Side-chain changes in an antibody Fv directed at a DUF2442 protein

A lone tyrosine, set on a strand among aspartates and small aliphatic residues, is the only aromatic side chain at the site examined here. The target is a DUF2442 domain-containing protein from Gammaproteobacteria, possibly represented by just one domain. Nothing is measured in the laboratory: all structures are computed, and each effect is judged from a score for the predicted interface.

Target sequence: MTLPKVSTVIAKPGYILVLKFTDGKTGEVCIAESLHGPLFEPLRKPENFLLAAVDDFGAVYWPLPECNHTPDYAPDALYRMLG

Starting Fv: VH: QVQLVQSGAEVKKPGASVKVSCKASGYTSSSYRISWVRQAPGQGLEWMGVIYGDGGAEYAQKLQGRVTMTTDTSTSTAYMELRSLRSDDTAVYYCARDTQHSMDVWGQGTTVTVSS VL: DIQMTQSPSSLSASVGDRVTITCRASEDIYYLLSWYQQKPGKAPKLLIYAAARLQTGVPSRFSGSGSGTDFTLTISSLQPEDFATYYCQQNFDGRTFGQGTKLEIK

Folding the sequences together gives this model.
Amino acid sequence: MTLPKVSTVIAKPGYILVLKFTDGKTGEVCIAESLHGPLFEPLRKPENFLLAAVDDFGAVYWPLPECNHTPDYAPDALYRMLG
Amino acid sequence: QVQLVQSGAEVKKPGASVKVSCKASGYTSSSYRISWVRQAPGQGLEWMGVIYGDGGAEYAQKLQGRVTMTTDTSTSTAYMELRSLRSDDTAVYYCARDTQHSMDVWGQGTTVTVSS
Amino acid sequence: DIQMTQSPSSLSASVGDRVTITCRASEDIYYLLSWYQQKPGKAPKLLIYAAARLQTGVPSRFSGSGSGTDFTLTISSLQPEDFATYYCQQNFDGRTFGQGTKLEIK
């Protein structure tokens, strides 16, 4: 079993990620309930949320210009949320 | 302080190949993407493709089959090779750090001239 | 392939003018658009990313707006150093540059 990798991410209003994985699986997930705590709370601002990107390891991360550390979201967790 | 330094100008004949290098300096991370963009004399910018840190690449459809992009992470250097050169491949070739949202750091450009 | 069409192709303006350059995508690219400035003999320079985010070090007279298919770069008060060619670029599916807009200062 290969670990899931995100190939494409798009942020939509309502804290929705539109995802495509390298195995071809696609879908949308709402992560609003995950946006708590010091790491993820900055993503409640829409201008920060829209910066969702995919790193070289297939994880979703947010390169926030005003923060020294970047939130990320494990690709296997996102994969499970699609069902 | 991040810089991309490219290899020098090249003069080639039609049918030959060219390989341009792009060395990153000032980086503290070995994991990043490099896009290649070319610009023919008096023309606009044309994206050629991107090489990812894991060695995967995505190429512009127009150039599929003629271009290969590679990376050497031990030297922080990306390479773009364009084969079967034609006179309309004469251009300045740029590398750029690709953040997925933008190309925020650019190399100085490499002039490739293809003439018979 | 996603086509990007800029308007106008060229314009002349005076120092102090407000300048607007538009970019239209052939399909919905959401907010995935950036703007670049290029001066003769130099590499392009990033101005705006994610449609409206100003790159660090770029003067605040530059701003971007739009989403979906229609995007705008605005220079609120043109300066002599703003003479350049401007490009938009989508990064939704591959990368595609617009054809460029040459801005000449009277």

H: and L: mark the binder's heavy and light chains, and unprefixed residues belong to the target. Numbering is sequential along each chain, not by an antibody scheme. Each step applies one or more swaps to the template, the best design so far, and is compared with it.

Step 1 makes H:p.Ser30Arg in CDR-H1. The starting Fv has no reliable pose, so the serine's contacts are unknown. Predicted affinity is much higher, and this becomes the template. The arginine lies against Asp55, Tyr61 and Asp72, forms salt bridges with both aspartates, and hydrogen-bonds to Asp56 backbone to backbone. A long, positive side chain probably anchors the loop on this acidic patch.

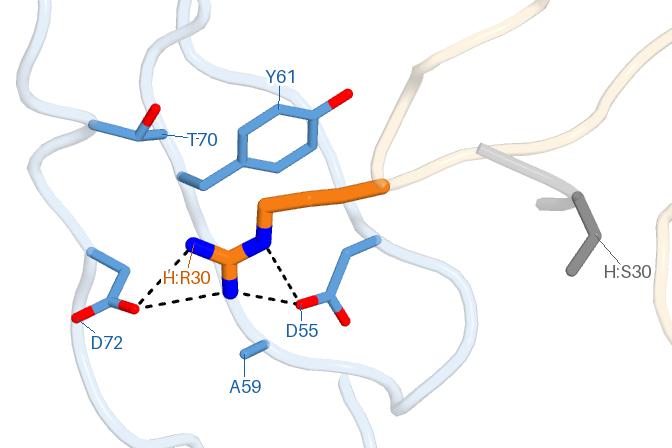
H:p.Ser30Arg near Asp55, Tyr61 and Asp72, with the old binder overlaid on the new pose, the old side chain gray, the new orange and target residues blue. Dashes in these pictures mark polar contacts in a single prediction; the text counts only contacts that most of the models share.

Step 2 combines H:p.Tyr32Asn and H:p.Tyr52Lys. H:Tyr32 bonds to Asp56 through its backbone, while H:Tyr52 has no stable contact. Predicted binding is stronger, and both swaps are kept. The asparagine adds a side-chain hydrogen bond to Asp56, the lysine stays free, and L:Arg53 releases Asn48. An amide donor beside a carboxylate is a plausible source of the gain, though neither swap is tested alone.

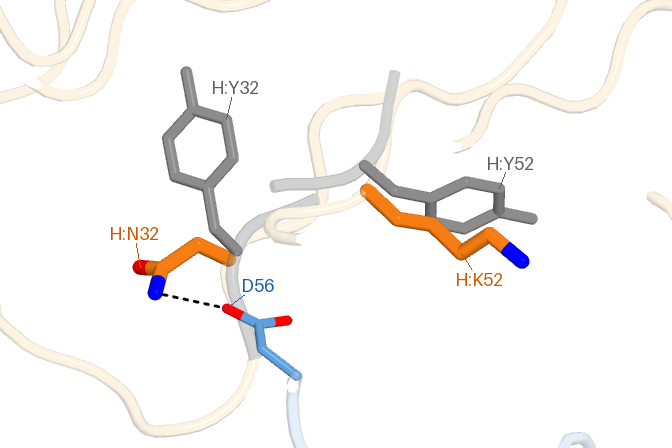
H:p.Tyr32Asn and H:p.Tyr52Lys, shown with Asp56.

Step 3 introduces H:p.Ser31Val and H:p.Arg33Tyr. The serine hydrogen-bonds to the Val54 backbone and rests on Tyr61; the arginine only grazes Val54. The pair is far inferior by the score. Valine meets Asp55 and Tyr61 but has no hydroxyl to offer Val54, and tyrosine makes little contact. H:Arg30 also stops resting on Asp72, and H:His101 loses its bond to Leu50. The missing hydroxyl may explain part of the drop.

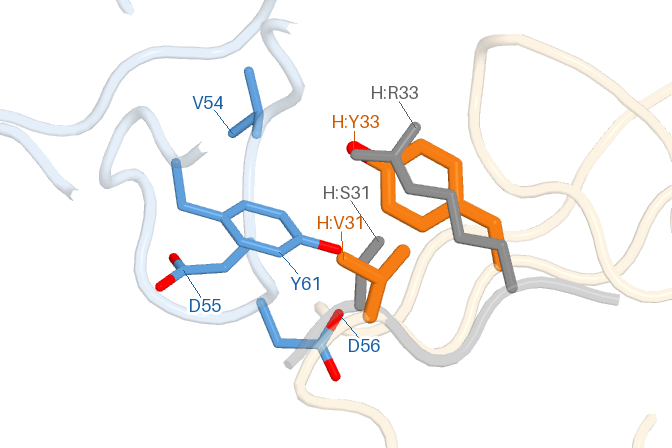
H:p.Ser31Val and H:p.Arg33Tyr near Val54, Asp55, Asp56 and Tyr61.

In step 4, H:p.Ser31Leu alone replaces the serine that contacts Val54 and Tyr61. Predicted affinity is much lower. Leucine only brushes Tyr61, the backbones of H:Arg30 and H:Asn32 part from Asp56, and L:Leu32 leaves Ile10, although L:Arg53 picks up Asn48 and Pro65. The serine's close polar fit apparently helps seat the whole loop.

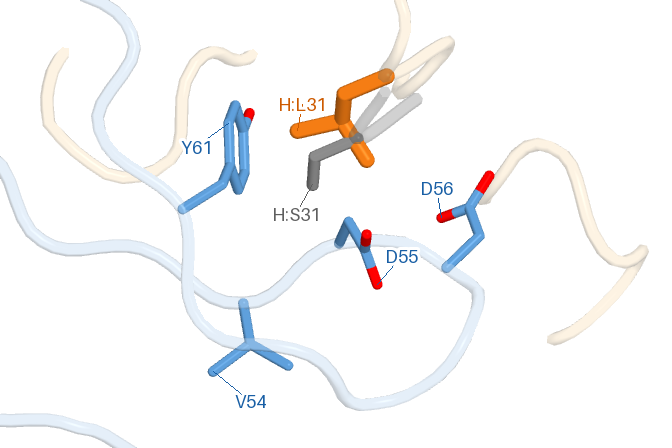
H:p.Ser31Leu near Val54 and Tyr61.

Step 5 pairs H:p.Ser31Tyr with H:p.Asn32His, replacing the neighbors that bond to Val54 and Asp56, respectively. The result is much weaker predicted binding. Tyrosine lies on Asp55 and Tyr61, histidine finds no lasting partner, and H:Arg30 loses Tyr61 and its backbone bond to Asp56. H:Arg33 now reaches Val54 and Asp56, suggesting that the rings push the loop into a less favorable position.

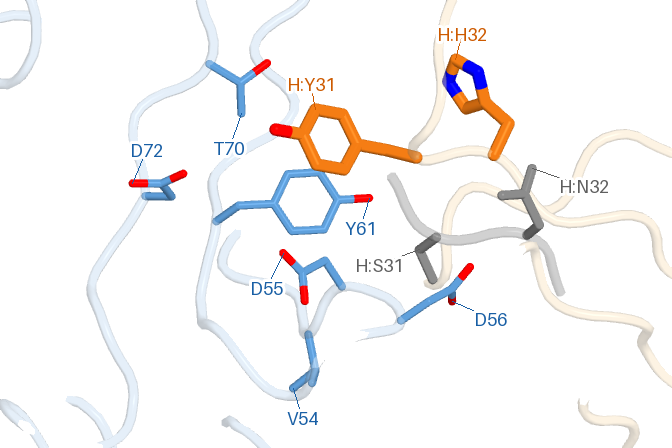
H:p.Ser31Tyr and H:p.Asn32His near Val54, Asp56 and Tyr61.

Step 6 makes H:p.Gly53Asp in CDR-H2 and L:p.Tyr49His in the framework. The glycine skims Asp56, and the tyrosine sits against Leu51. This design is inferior by the score. The new aspartate brings negative charge close to Asp56, H:Asn32 loses its side-chain bond there, and histidine scarcely reaches Leu51. Repulsion and reduced hydrophobic contact could each contribute.

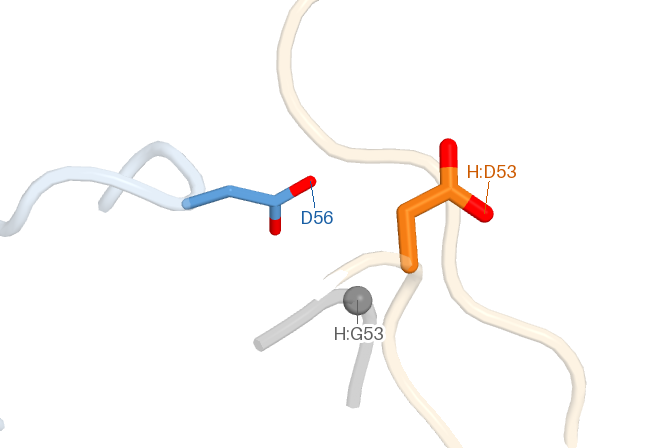
H:p.Gly53Asp beside Asp56.

Step 7 tests H:p.Arg30Thr with H:p.Asn32Phe. The arginine bridges Asp55 and Asp72, and the asparagine bonds to Asp56. Predicted affinity falls far below the template's. Both positions keep their backbone bonds to Asp56, but the salt bridges and the amide's bond disappear. Backbone pairing thus seems insufficient without the polar side chains.

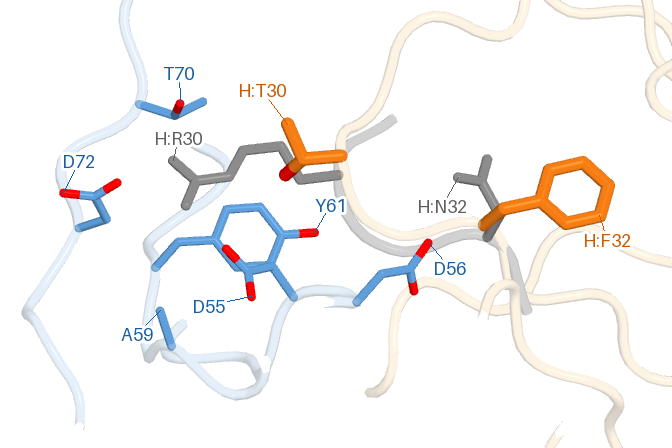
H:p.Arg30Thr and H:p.Asn32Phe near Asp55, Asp56, Tyr61 and Asp72.

Step 8 repeats H:p.Arg30Thr, again replacing the partner of Asp55 and Asp72, alongside L:p.Phe92Leu in CDR-L3, where phenylalanine rests on Ile10. Predicted binding is far weaker. Leucine preserves the Ile10 contact, but threonine hardly meets the target, and H:Ser31 and H:Asn32 lose their hydrogen bonds. The contacts point to CDR-H1 as the likelier cause.

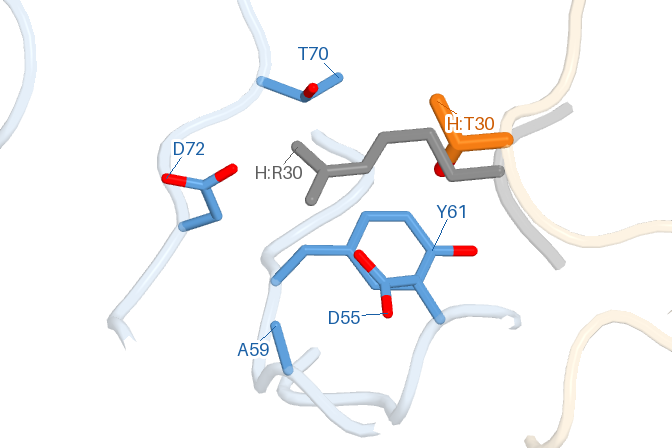
H:p.Arg30Thr near Asp55, Tyr61 and Asp72.

Step 9 joins H:p.Arg30Pro, at the salt-bridging position, with L:p.Tyr31Leu in CDR-L1. That tyrosine covers Ile10, Ala11 and Leu50 and hydrogen-bonds to the backbones of the latter two. Predicted affinity is lower. Proline keeps Tyr61 and the backbone bond to Asp56, leucine keeps only Leu50, and L:Tyr30 leaves Ile10. Both chains give up polar contacts, and they may share the cost.

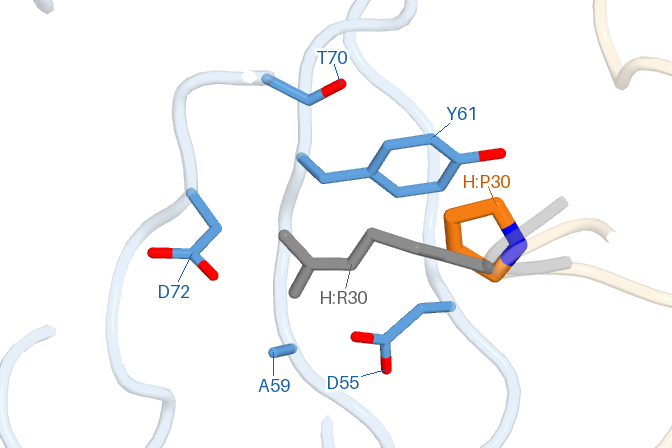
H:p.Arg30Pro near Asp55, Tyr61 and Asp72.

Step 10 brings in H:p.Asp54Arg and L:p.Tyr30Ile. The aspartate is in faint contact with Asp56, while the tyrosine leans on Ile10 and Lys12. Predicted binding is essentially unchanged, so the template stays. Arginine settles against Asp56 and Phe57 without a salt bridge, and isoleucine only skims Ile10, Ala11 and Lys12. Either both swaps matter little or their effects cancel.

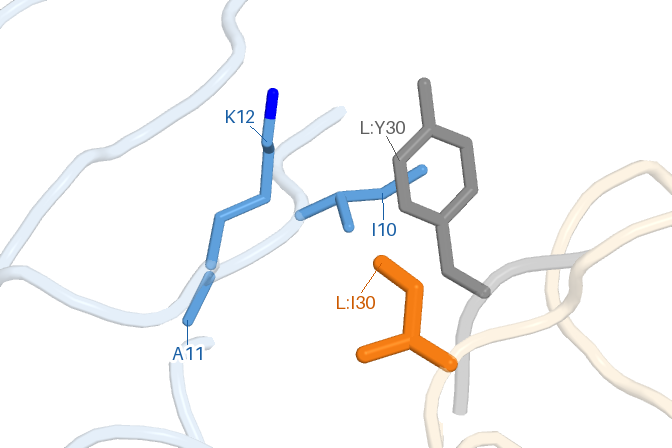
L:p.Tyr30Ile near Ile10, Ala11 and Lys12.

Step 11 makes only H:p.Arg30Leu, replacing the side chain that spans Asp55, Tyr61 and Asp72. By the score it is far inferior. Leucine touches Tyr61 and Thr70 but cannot pair with the aspartates, and bonds from H:Ser31 to Val54, the H:Asn32 backbone to Asp56, and H:His101 to Leu50 vanish. This single swap suggests that hydrophobic contact cannot substitute for the arginine's charge and reach.

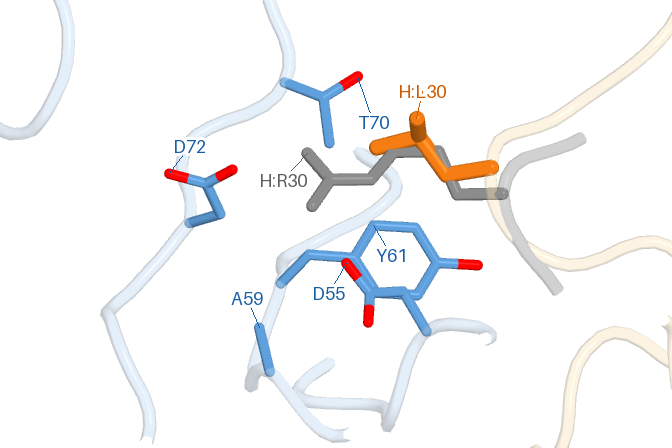
H:p.Arg30Leu near Asp55, Tyr61, Thr70 and Asp72.

Step 12 couples H:p.Arg30Phe with L:p.Arg53His in CDR-L2. The heavy-chain arginine holds Asp55 and Asp72; the light-chain one bonds to the Glu47 backbone. Much lower predicted affinity follows. Phenylalanine lies on Tyr61 and Pro63, and histidine meets Glu47 and Leu50 without that bond. H:Ser31 loses its contacts, and H:Asp54 comes near the like-charged Asp56. The lost salt bridges probably matter, as with leucine.

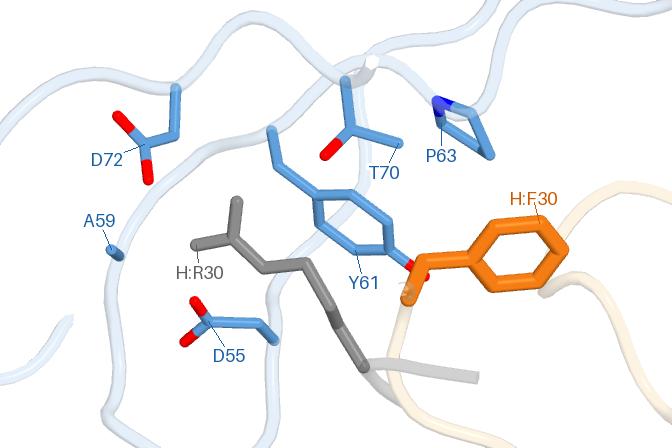
H:p.Arg30Phe near Asp55, Tyr61, Pro63 and Asp72.

Step 13 applies H:p.Ser31Arg and L:p.Tyr31Glu. The serine bonds to the Val54 backbone, and the tyrosine to the backbones of Ala11 and Leu50. Predicted binding is much weaker. The new arginine forms salt bridges with Asp55 and Asp72 and bonds to Thr70, but H:Arg30 loses its packing on Asp55 and Tyr61 and its backbone bond to Asp56. Glutamate has no consistent contact. The added charge seems to displace its neighbor, while CDR-L1 loses a foothold.

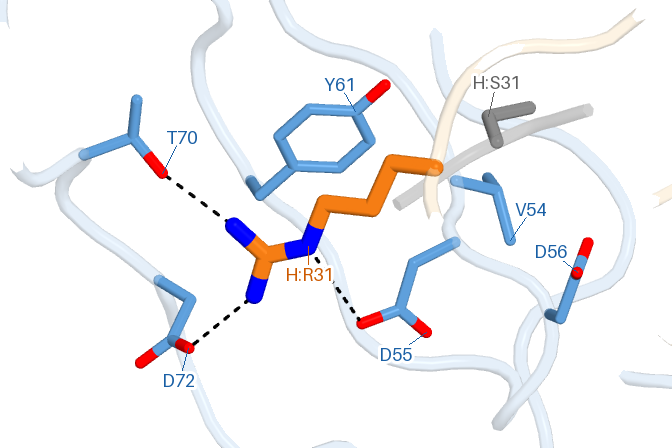
H:p.Ser31Arg near Val54, Asp55, Thr70 and Asp72.

Step 14 makes H:p.Ser31Gly and H:p.Gly53Tyr. The serine contacts Val54 and Tyr61, and the glycine just reaches Asp56. The variant is markedly inferior by the score. Both new residues touch the target only lightly, and H:Arg30 and H:Asn32 lose their bonds to Asp56. With larger residues also faring poorly at H:31, the serine's hydroxyl appears to matter, beyond its small size.

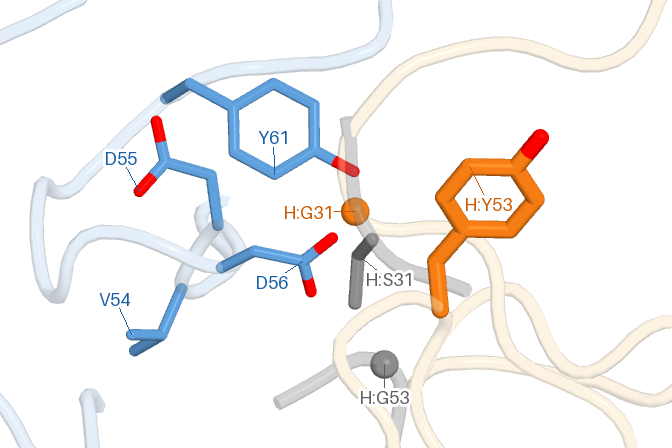
H:p.Ser31Gly and H:p.Gly53Tyr near Val54, Asp56 and Tyr61.

Step 15 combines the reversion H:p.Arg30Ser with H:p.His101Asp in CDR-H3. The arginine engages the acidic patch; the histidine rests on Leu51 and bonds to the backbones of Leu50 and Ala52. Predicted affinity is far lower. No reliable pose remains, as with the starting Fv, which also has H:Ser30, so the aspartate's own effect cannot be read.

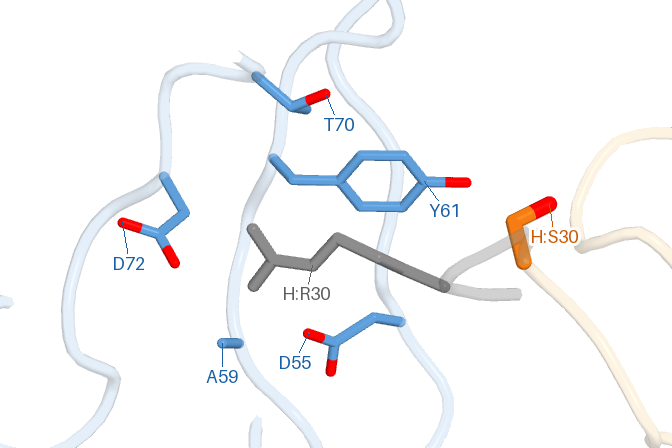
H:p.Arg30Ser, shown with Asp55, Tyr61 and Asp72.

Step 16 uses H:p.Arg30Tyr and L:p.Tyr31Ile, replacing the partner of Asp55 and Asp72 and that of Ala11 and Leu50. Predicted binding weakens greatly. Tyrosine keeps the backbone bond to Asp56 and lies on Tyr61 and Thr70, isoleucine touches Glu47 and Leu50, and H:Ser31 loses its hold. New contacts with Ser7 and Pro13 apparently do not repay the lost salt bridges and hydrogen bonds.

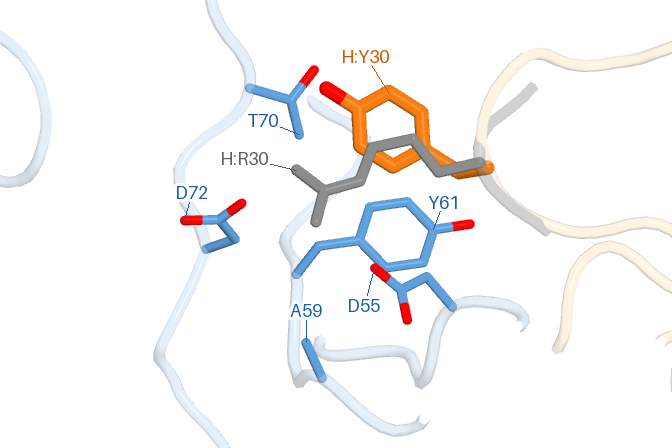
H:p.Arg30Tyr near Asp55, Tyr61, Thr70 and Asp72.

Step 17 introduces H:p.Gly56Ser and L:p.Tyr30Leu. The glycine has no stable target contact, and the tyrosine leans on Ile10 and Lys12. Predicted affinity is higher, and both swaps enter the template. Serine stays clear of the target, while leucine only grazes Ile10 and Lys12. The contacts do not explain the gain, and neither swap can be credited alone.

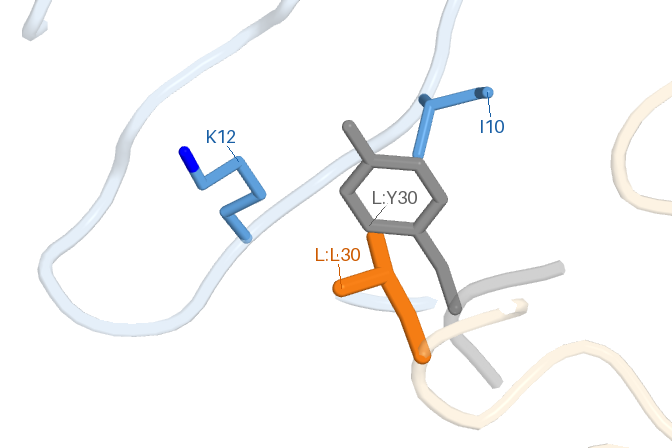
L:p.Tyr30Leu near Ile10 and Lys12.

Step 18 tests H:p.Thr99Tyr with L:p.Tyr31Phe. The threonine brushes Ala53; the tyrosine lies on Ala11 and Leu50 and bonds to their backbones. The design is far inferior by the score. The new tyrosine scarcely reaches Tyr61, phenylalanine retains only its packing on Leu50, and H:Ser31 releases Val54. The hydroxyl of L:Tyr31 looks important, although every swap at this position comes with another.

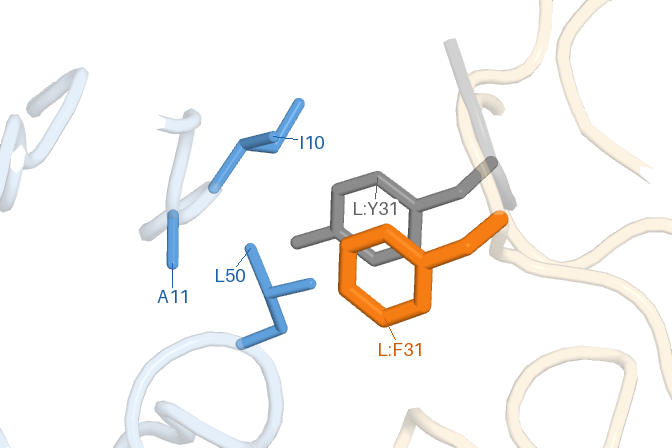
L:p.Tyr31Phe near Ile10, Ala11 and Leu50.

The best design is that of step 17, carrying H:p.Ser30Arg, H:p.Tyr32Asn, H:p.Tyr52Lys, H:p.Gly56Ser and L:p.Tyr30Leu. Its predicted binding is far stronger than the starting Fv's, and its interface is modelled with confidence.

Final Fv: VH: QVQLVQSGAEVKKPGASVKVSCKASGYTSRSNRISWVRQAPGQGLEWMGVIKGDGSAEYAQKLQGRVTMTTDTSTSTAYMELRSLRSDDTAVYYCARDTQHSMDVWGQGTTVTVSS VL: DIQMTQSPSSLSASVGDRVTITCRASEDILYLLSWYQQKPGKAPKLLIYAAARLQTGVPSRFSGSGSGTDFTLTISSLQPEDFATYYCQQNFDGRTFGQGTKLEIK

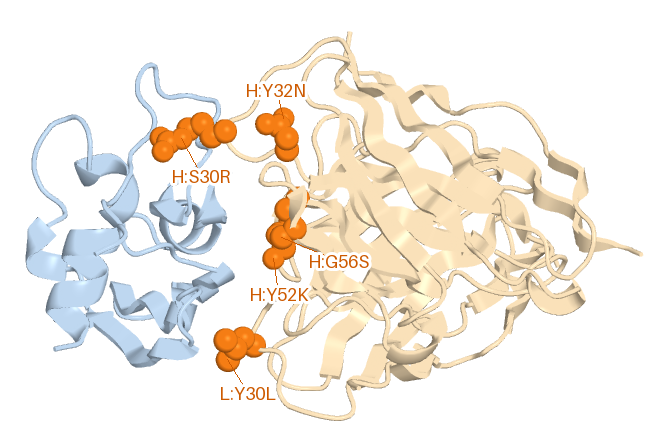
The final complex, with the target pale blue, the binder pale orange and side chains that differ from the start as orange spheres.

The predictions favor a CDR-H1 fitted to the target's acidic patch: a long, positive arginine at H:30 for Asp55, Tyr61 and Asp72, a small hydroxyl-bearing serine at H:31 for the Val54 backbone, and, less certainly, an asparagine amide at H:32 for Asp56. They also favor hydrogen bonds to the exposed backbone nearby, from L:Tyr31 to Ala11 and Leu50, H:Gln100 to Val54, H:His101 to Ala52 and L:Arg53 to Glu47. Hydrophobic side chains complete the modelled interface, with L:Leu32 and L:Phe92 on Ile10 and L:Tyr49 on Leu51, while L:30 accepts an aliphatic residue.

The predictions argue against uncharged residues at H:30 and against either enlarging or removing the side chain at H:31, even to gain salt bridges. On the evidence of paired swaps, they also discourage rings in place of H:Asn32, an acid at H:53 beside Asp56, and loss of the tyrosine at L:31.